# A minibinder on NADH-quinone oxidoreductase subunit E

The surface this binder covers on bacterial NADH-quinone oxidoreductase subunit E runs from a helical patch with exposed arginines, across a partly hydrophobic hollow, to a loop and its neighbouring strands.

Target: MTMNYDAETGAEIIGRFAARPEMLVQILHGFLEHYRCVPREAIPQIASALNLSRADVHGVVSFYHDFREHPPGDTVIRICQAESCQAMGSRALTEHAKKSLNIDFHQTSNDGTVTLEPVYCLGNCACSPAVMINDRIYGRVDNDRLDRLLAEGRG

Starting binder (91 residues): GFRVDVWIPGDKGSDEYEVDVDVMDSDGNKVATHEETHSKSETELEIEMEFEDKDGETKTAEVDITIDPDVEFDDDYYDDLYKTFKATVYN

Folding the sequences together gives this model.
Amino acid sequence: MTMNYDAETGAEIIGRFAARPEMLVQILHGFLEHYRCVPREAIPQIASALNLSRADVHGVVSFYHDFREHPPGDTVIRICQAESCQAMGSRALTEHAKKSLNIDFHQTSNDGTVTLEPVYCLGNCACSPAVMINDRIYGRVDNDRLDRLLAEGRG
Amino acid sequence: GFRVDVWIPGDKGSDEYEVDVDVMDSDGNKVATHEETHSKSETELEIEMEFEDKDGETKTAEVDITIDPDVEFDDDYYDDLYKTFKATVYN
């Protein structure tokens, strides 16, 4: 779900926290919780509220992959990139996913429905290749199974 | 002293970009803010801004910016637009 930004909502999120520069990351998580991203319009509003430069705020937002500019797709696929998983076929699965979706990591498919991300710790590499789709972890995912899982999640 | 910070927000769907400049004094206070819009074909920019310091004295910041013409914007993440700049502050 994509929500339009409005300054009043931004002020409410910022106002949950002390107006101090050390609260910046917590404020950004507040935006992430509400919008699933940090909207571009939030940058100058946060900077003004904390008496920071816009470049300071942008530097923090760009440093962490969690702080996206646009919300991810409704389906988020995370493919384990741990070395043990790559040795067990996760590299081939990753290339299949990239080709099938016509995207790279940290990108969303052209129809906006699927976002592809890496992950490095799913807690059980013995079930490689491990994939997380939204909040659910799947093991021993081959190309065919990934295709079926994606087909079930796409509208 | 002063610190001049430059931010160029990416916009993949536009043939222009916005250049944002903030000036911070040595105490960490923002003493000036400015934005202006340029064609993406302009890779060498000069920005001049006047501001008052904490003592009420008028200062001029002159900011020369060079932008990498090959920069590509990400769809989903904030771009760290590749640029270099030089700033001089004088009375």

The binder's sheet lies over target S53, R54 and A55, with binder D20, D22 and E35 gathered around R54. A binder loop sets Y78 among target I43, H58 and V61, while D76 and Y77 beside it meet target R68. All structures here, and all gains and losses in binding, come from computation rather than measurement. Each trial mutates the reference, the best design so far.

## Trial 1: V21D/K30H/D76Y

The predicted effect of V21D/K30H/D76Y on binding is negative. No reliable pose emerges, so only the old contacts guide us. Binder V21 and K30 hydrogen-bond to the target's N51–R54 stretch, while D76 forms a salt bridge with target R68. Tyrosine cannot supply that charge, a plausible cost, though the other mutations may contribute.

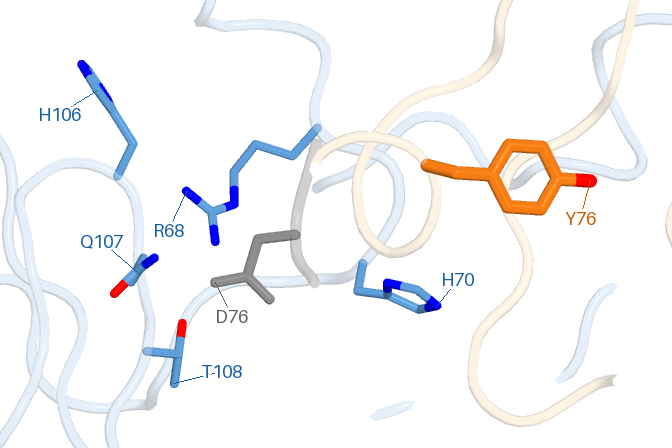
D76Y, laid onto the earlier pose, near target R68, H70 and T108, with the old side chain gray, the new one orange and target residues blue. These views use one predicted model apiece and draw its polar contacts as dashes; some don't hold up in repeat predictions, and the text doesn't count them.

## Trial 2: D20V/D74S

When D20V/D74S enters the reference, predicted binding declines. The model cannot place this variant with confidence. Binder D74 only grazes target H106, whereas D20, on the second strand, pairs with target R54, so losing that salt bridge is the likelier cause.

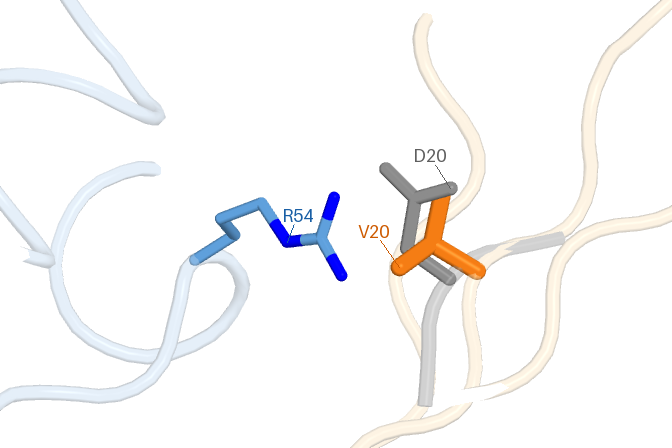
D20V beside target R54.

## Trial 3: D22W/K30T/Y77H

The computed verdict on D22W/K30T/Y77H is a severely impaired binder. Its pose is uncertain. Tryptophan removes another acidic partner of target R54, and histidine probably cannot span the distance over which binder Y77 hydrogen-bonds to target R68 and E117. Neither change can be separated from K30T.

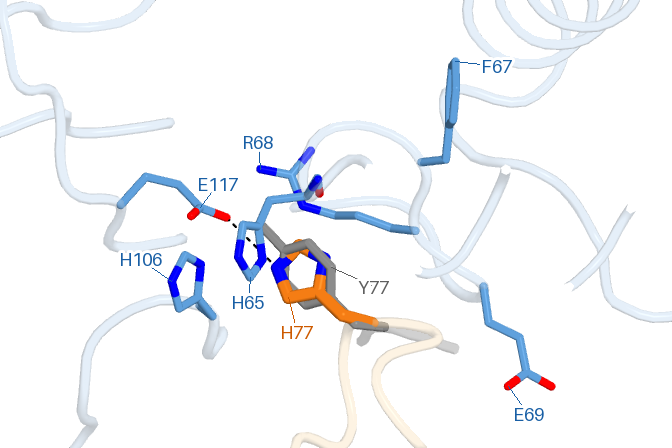
Y77H among target H65, R68, H106 and E117.

## Trial 4: Y78W/L81D

For Y78W/L81D, the modelled interface binds better. The contacts do not explain why. Binder Y78 packs extensively in the hollow, yet W78 in this model shows just a backbone hydrogen bond to target H58, and neither residue at binder position 81 makes steady contact. Elsewhere, binder P9 gains a backbone bond to target R40, while D76 loses bonds to the backbone of target E69 and T108. Both mutations carry forward.

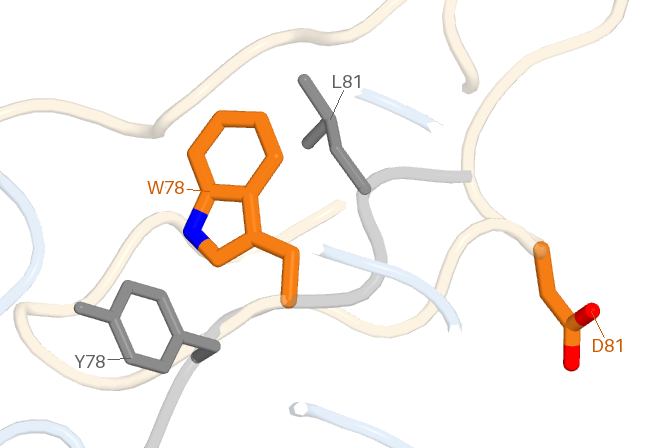
Y78W and L81D, with the old binder laid onto the new pose and no target residue near enough to draw.

## Trial 5: G10Q/D74N/D75S

With G10Q/D74N/D75S, binding is expected to improve. Binder Q10 and N74 form backbone hydrogen bonds to target R40 and Q107, respectively, where their predecessors made little or no contact; position 75 stays peripheral. Binder D76 now shows its salt bridge to target R68 and its backbone bond to E69, although P9 and K30 each lose a backbone bond. Removing two nearby negative charges may help the loop settle. This becomes the reference.

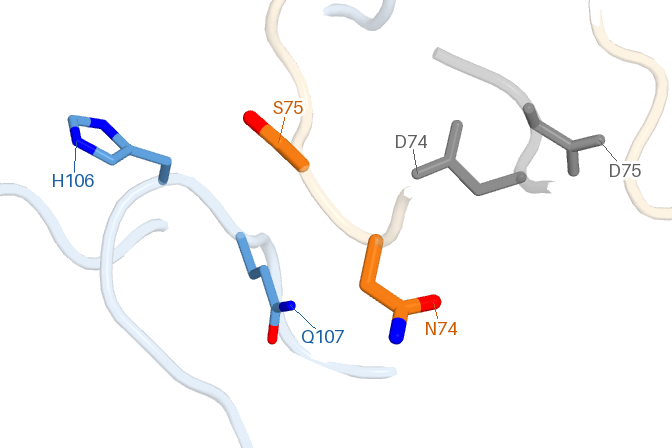
D74N and D75S near target H106 and Q107, with the old binder laid onto the new pose.

## Trial 6: P9L/S75V/Y77E

The computed effect of P9L/S75V/Y77E is strongly negative. There is no trustworthy pose to inspect. In the reference, binder P9 rests against target R40, S75 is marginal, and Y77 packs among target H65, F67, R68 and H106. Glutamate gives up the ring and may be repelled by target E117, the tyrosine's hydrogen-bond partner.

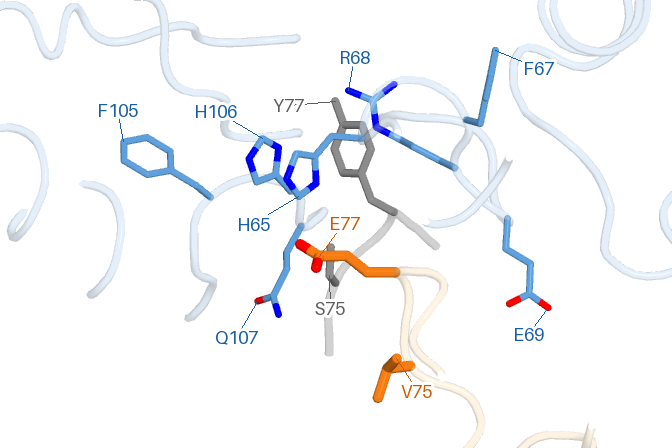
Y77E and S75V near target F67, R68, H106 and Q107.

## Trial 7: D5N/Y77M/D79F

Once D5N/Y77M/D79F is introduced, predicted binding falls sharply. The docking is again unresolved. Binder D5 hydrogen-bonds to target S53 but lies near the like charge of D56, so asparagine looks mild, and binder D79 holds target H58 through its backbone. I suspect Y77M, since methionine has neither ring nor hydroxyl, though it is not tested alone.

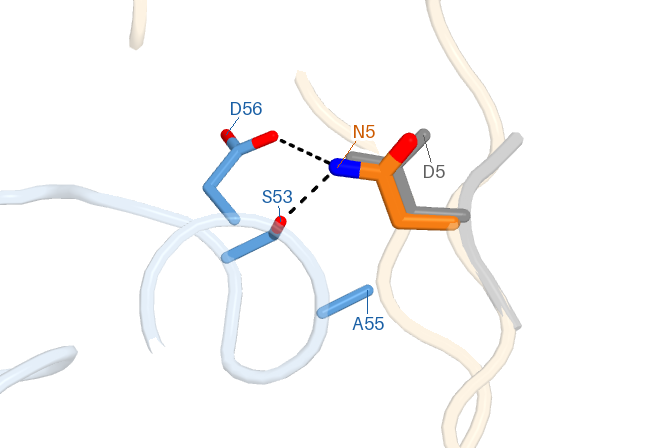
D5N beside target S53, A55 and D56.

## Trial 8: Q10G/K30Y/S75R

Q10G/K30Y/S75R is predicted to be a much poorer binder. Yet the new residues look well engaged. Binder G10 keeps the backbone bond to target R40, Y30 adds packing on target L52 and S53, and the now longer residue 75 reaches target T108 and N110. Meanwhile, binder V21 and H34 lose their backbone bonds to target R54, and D22 its packing on S53. The new contacts may come at the price of unseating the sheet.

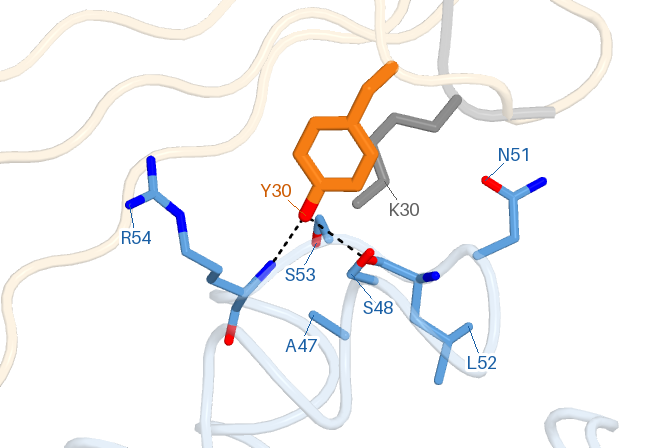
K30Y against target N51, L52, S53 and R54.

## Trial 9: R3A/Y77H

For R3A/Y77H, the computed interface binds far worse. No convincing arrangement is found. Alanine removes the salt bridge from binder R3, on the first strand, to target D56, and histidine again replaces the well-connected Y77. Either loss could be responsible.

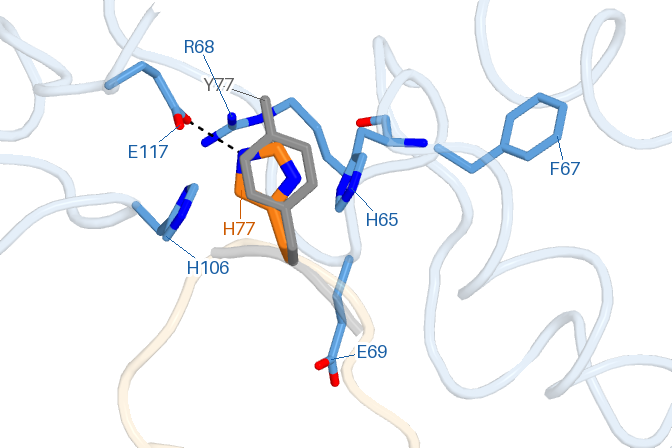
Y77H near target F67, R68, H106 and E117.

## Trial 10: Q10I/E35L

With Q10I/E35L, binding is expected to deteriorate greatly. The pose is too uncertain to read. Binder Q10 contacts target R40 through its backbone, which branched isoleucine might distort. More directly, leucine on the third strand cannot replace the salt bridge between binder E35 and target R54.

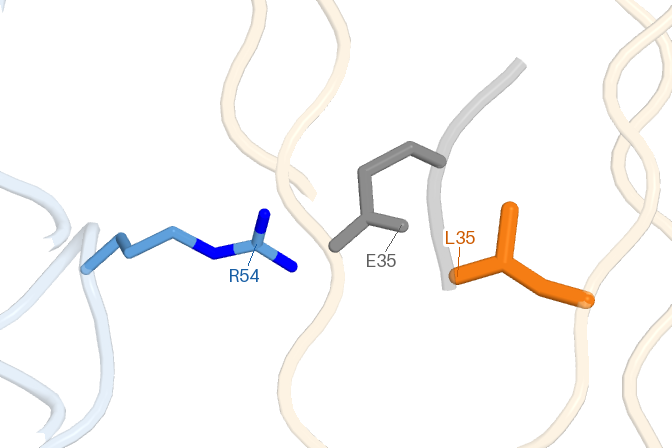
E35L beside target R54, with the variant laid onto the earlier pose.

## Trial 11: K30V/D79Q/D80P

The predicted effect of K30V/D79Q/D80P is strongly positive. The local changes are modest: binder position 30 trades a bond to target L52 for a backbone bond to N51, Q79 keeps the backbone bond to target H58, and position 80 still only brushes H58 and S62.

The gains appear next door. Binder N29 bonds to target N51, Y77 packs on target D66, and W78 pairs its backbone with that of target F67. Proline may stiffen the loop in a useful shape, or shedding two more acids may help; the three mutations cannot be disentangled. All join the reference.

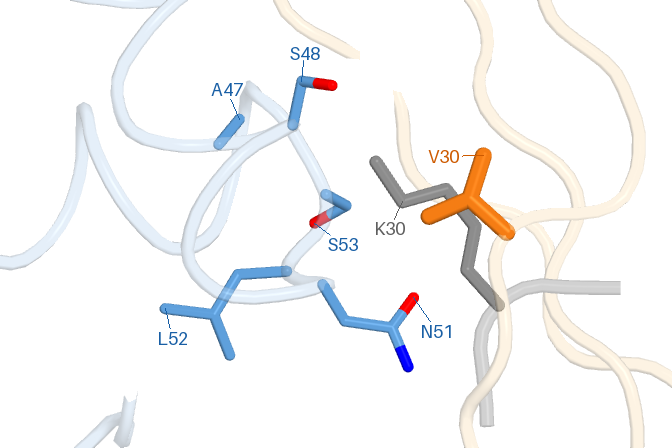
K30V near target N51, L52 and S53.

## Trial 12: Q10N/D76S/W78H

When Q10N/D76S/W78H enters the reference, modelled binding declines steeply. Binder N10 keeps the backbone bond to target R40, but the pose shifts and the 74–78 loop largely lets go. In the reference, W78 fills the hollow lined by target I43, H58, V61 and F67, and D76 ties together target R68, H70, H106 and T108. The smaller H78 finds no steady partner, and S76 only skims target E69. Both anchors appear to fail together.

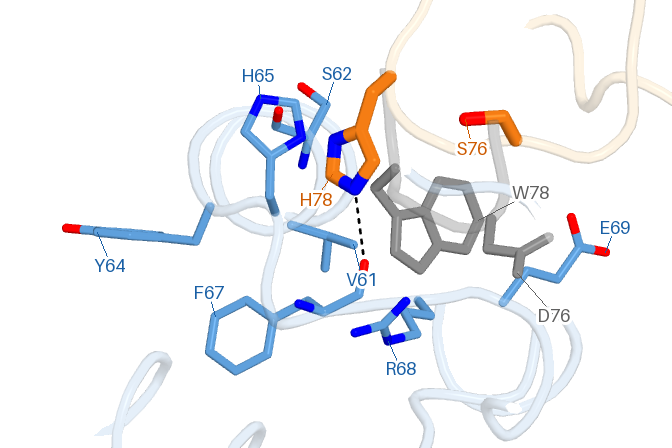
W78H and D76S near target V61, F67, R68 and E69.

## Trial 13: D11H/Y77K

The computed verdict on D11H/Y77K is a greatly weakened binder. Binder H11 packs on and hydrogen-bonds to target R40, which D11 hardly reaches. K77 retains packing on target H106 and bonds to the H65 backbone, but loses the tyrosine's bonds to R68 and E117 and brings a positive charge close to R68. Those losses probably outweigh the gain.

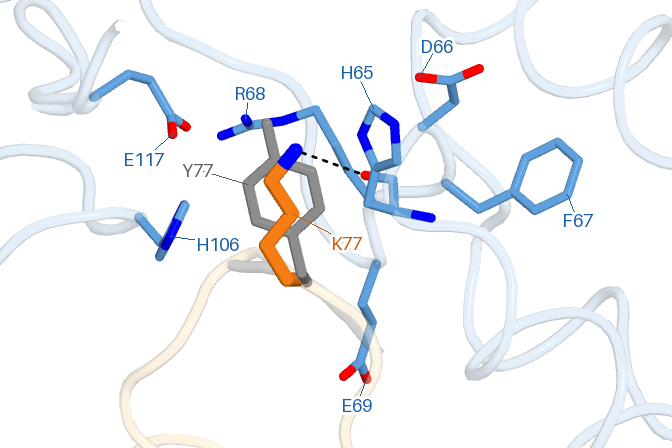
Y77K among target H65, R68, H106 and E117.

## Trial 14: R3A/D22S/N74E

For R3A/D22S/N74E, the predicted interface binds much worse. The model settles on no dependable pose. The sheet gives up salt bridges from binder R3 to target D56 and from binder D22 to target R54, a plausible explanation. N74E also puts an acid back where the binder backbone meets target Q107.

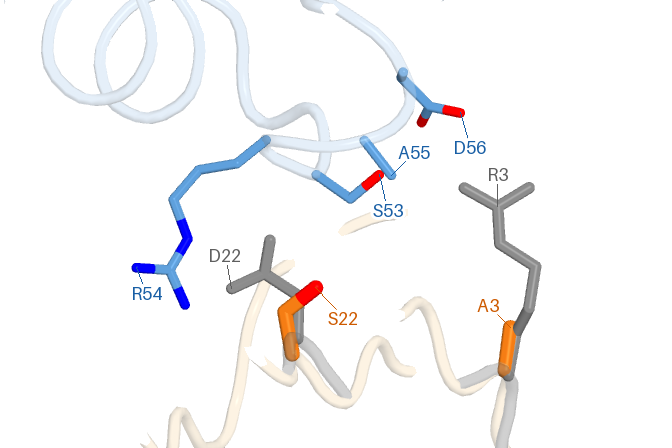
D22S and R3A near target S53, R54 and D56, with the variant laid onto the earlier pose.

## Trial 15: M24A/V30P/D76S

With M24A/V30P/D76S, binding is expected to deteriorate markedly. Binder A24 no longer reaches target S53, P30 loses the backbone bond to target N51, and D5 also lets go of S53. This time, with W78 present, S76 keeps the backbone pairing with target E69, H70 and H106, but offers R68 only a hydrogen bond instead of a salt bridge. The damage is probably shared between sheet and loop.

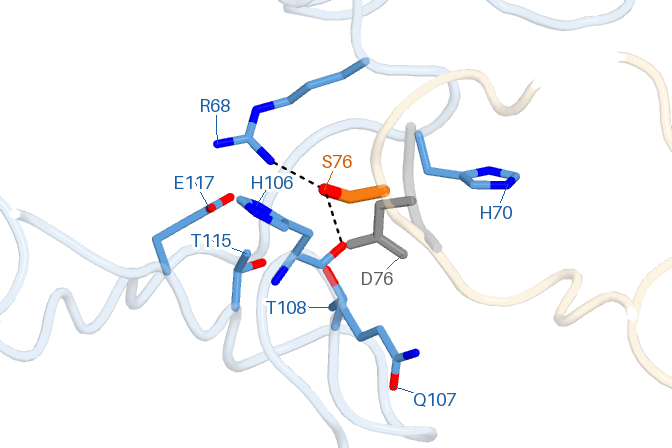
D76S near target R68, H70, H106 and T108.

## What this target wants

The best design is that of trial 11, carrying G10Q/K30V/D74N/D75S/Y78W/D79Q/D80P/L81D. It has a confidently modelled interface and is predicted to bind far better than the start.

Final binder: GFRVDVWIPQDKGSDEYEVDVDVMDSDGNVVATHEETHSKSETELEIEMEFEDKDGETKTAEVDITIDPDVEFNSDYWQPDYKTFKATVYN

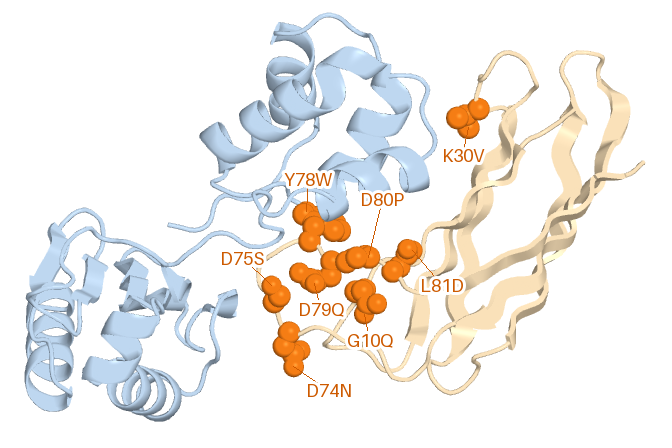
The final complex, target pale blue and binder pale orange, with side chains that differ from the start as orange spheres.

Mutations always come in groups here, so single-position preferences are inferences. On the binder's sheet, the predictions favor acids at 20, 22 and 35 around target R54, arginine at 3 opposite target D56, and retaining W7 and M24 for packing.

In the binder's loop, they favor aspartate at 76 for target R68, tyrosine at 77 to bridge R68 and E117, and a large aromatic at 78, preferably tryptophan, for the hollow. The flanking positions 10, 30, 74 and 79 work through their backbones and accept some change, and the favored design has neutral residues at 74, 75, 79 and 80.

The predictions argue against removing the salt bridges, shrinking residue 78, or replacing Y77, since every variant that does so fares worse. Extra contacts at the edges are not expected to compensate for disturbing these anchors.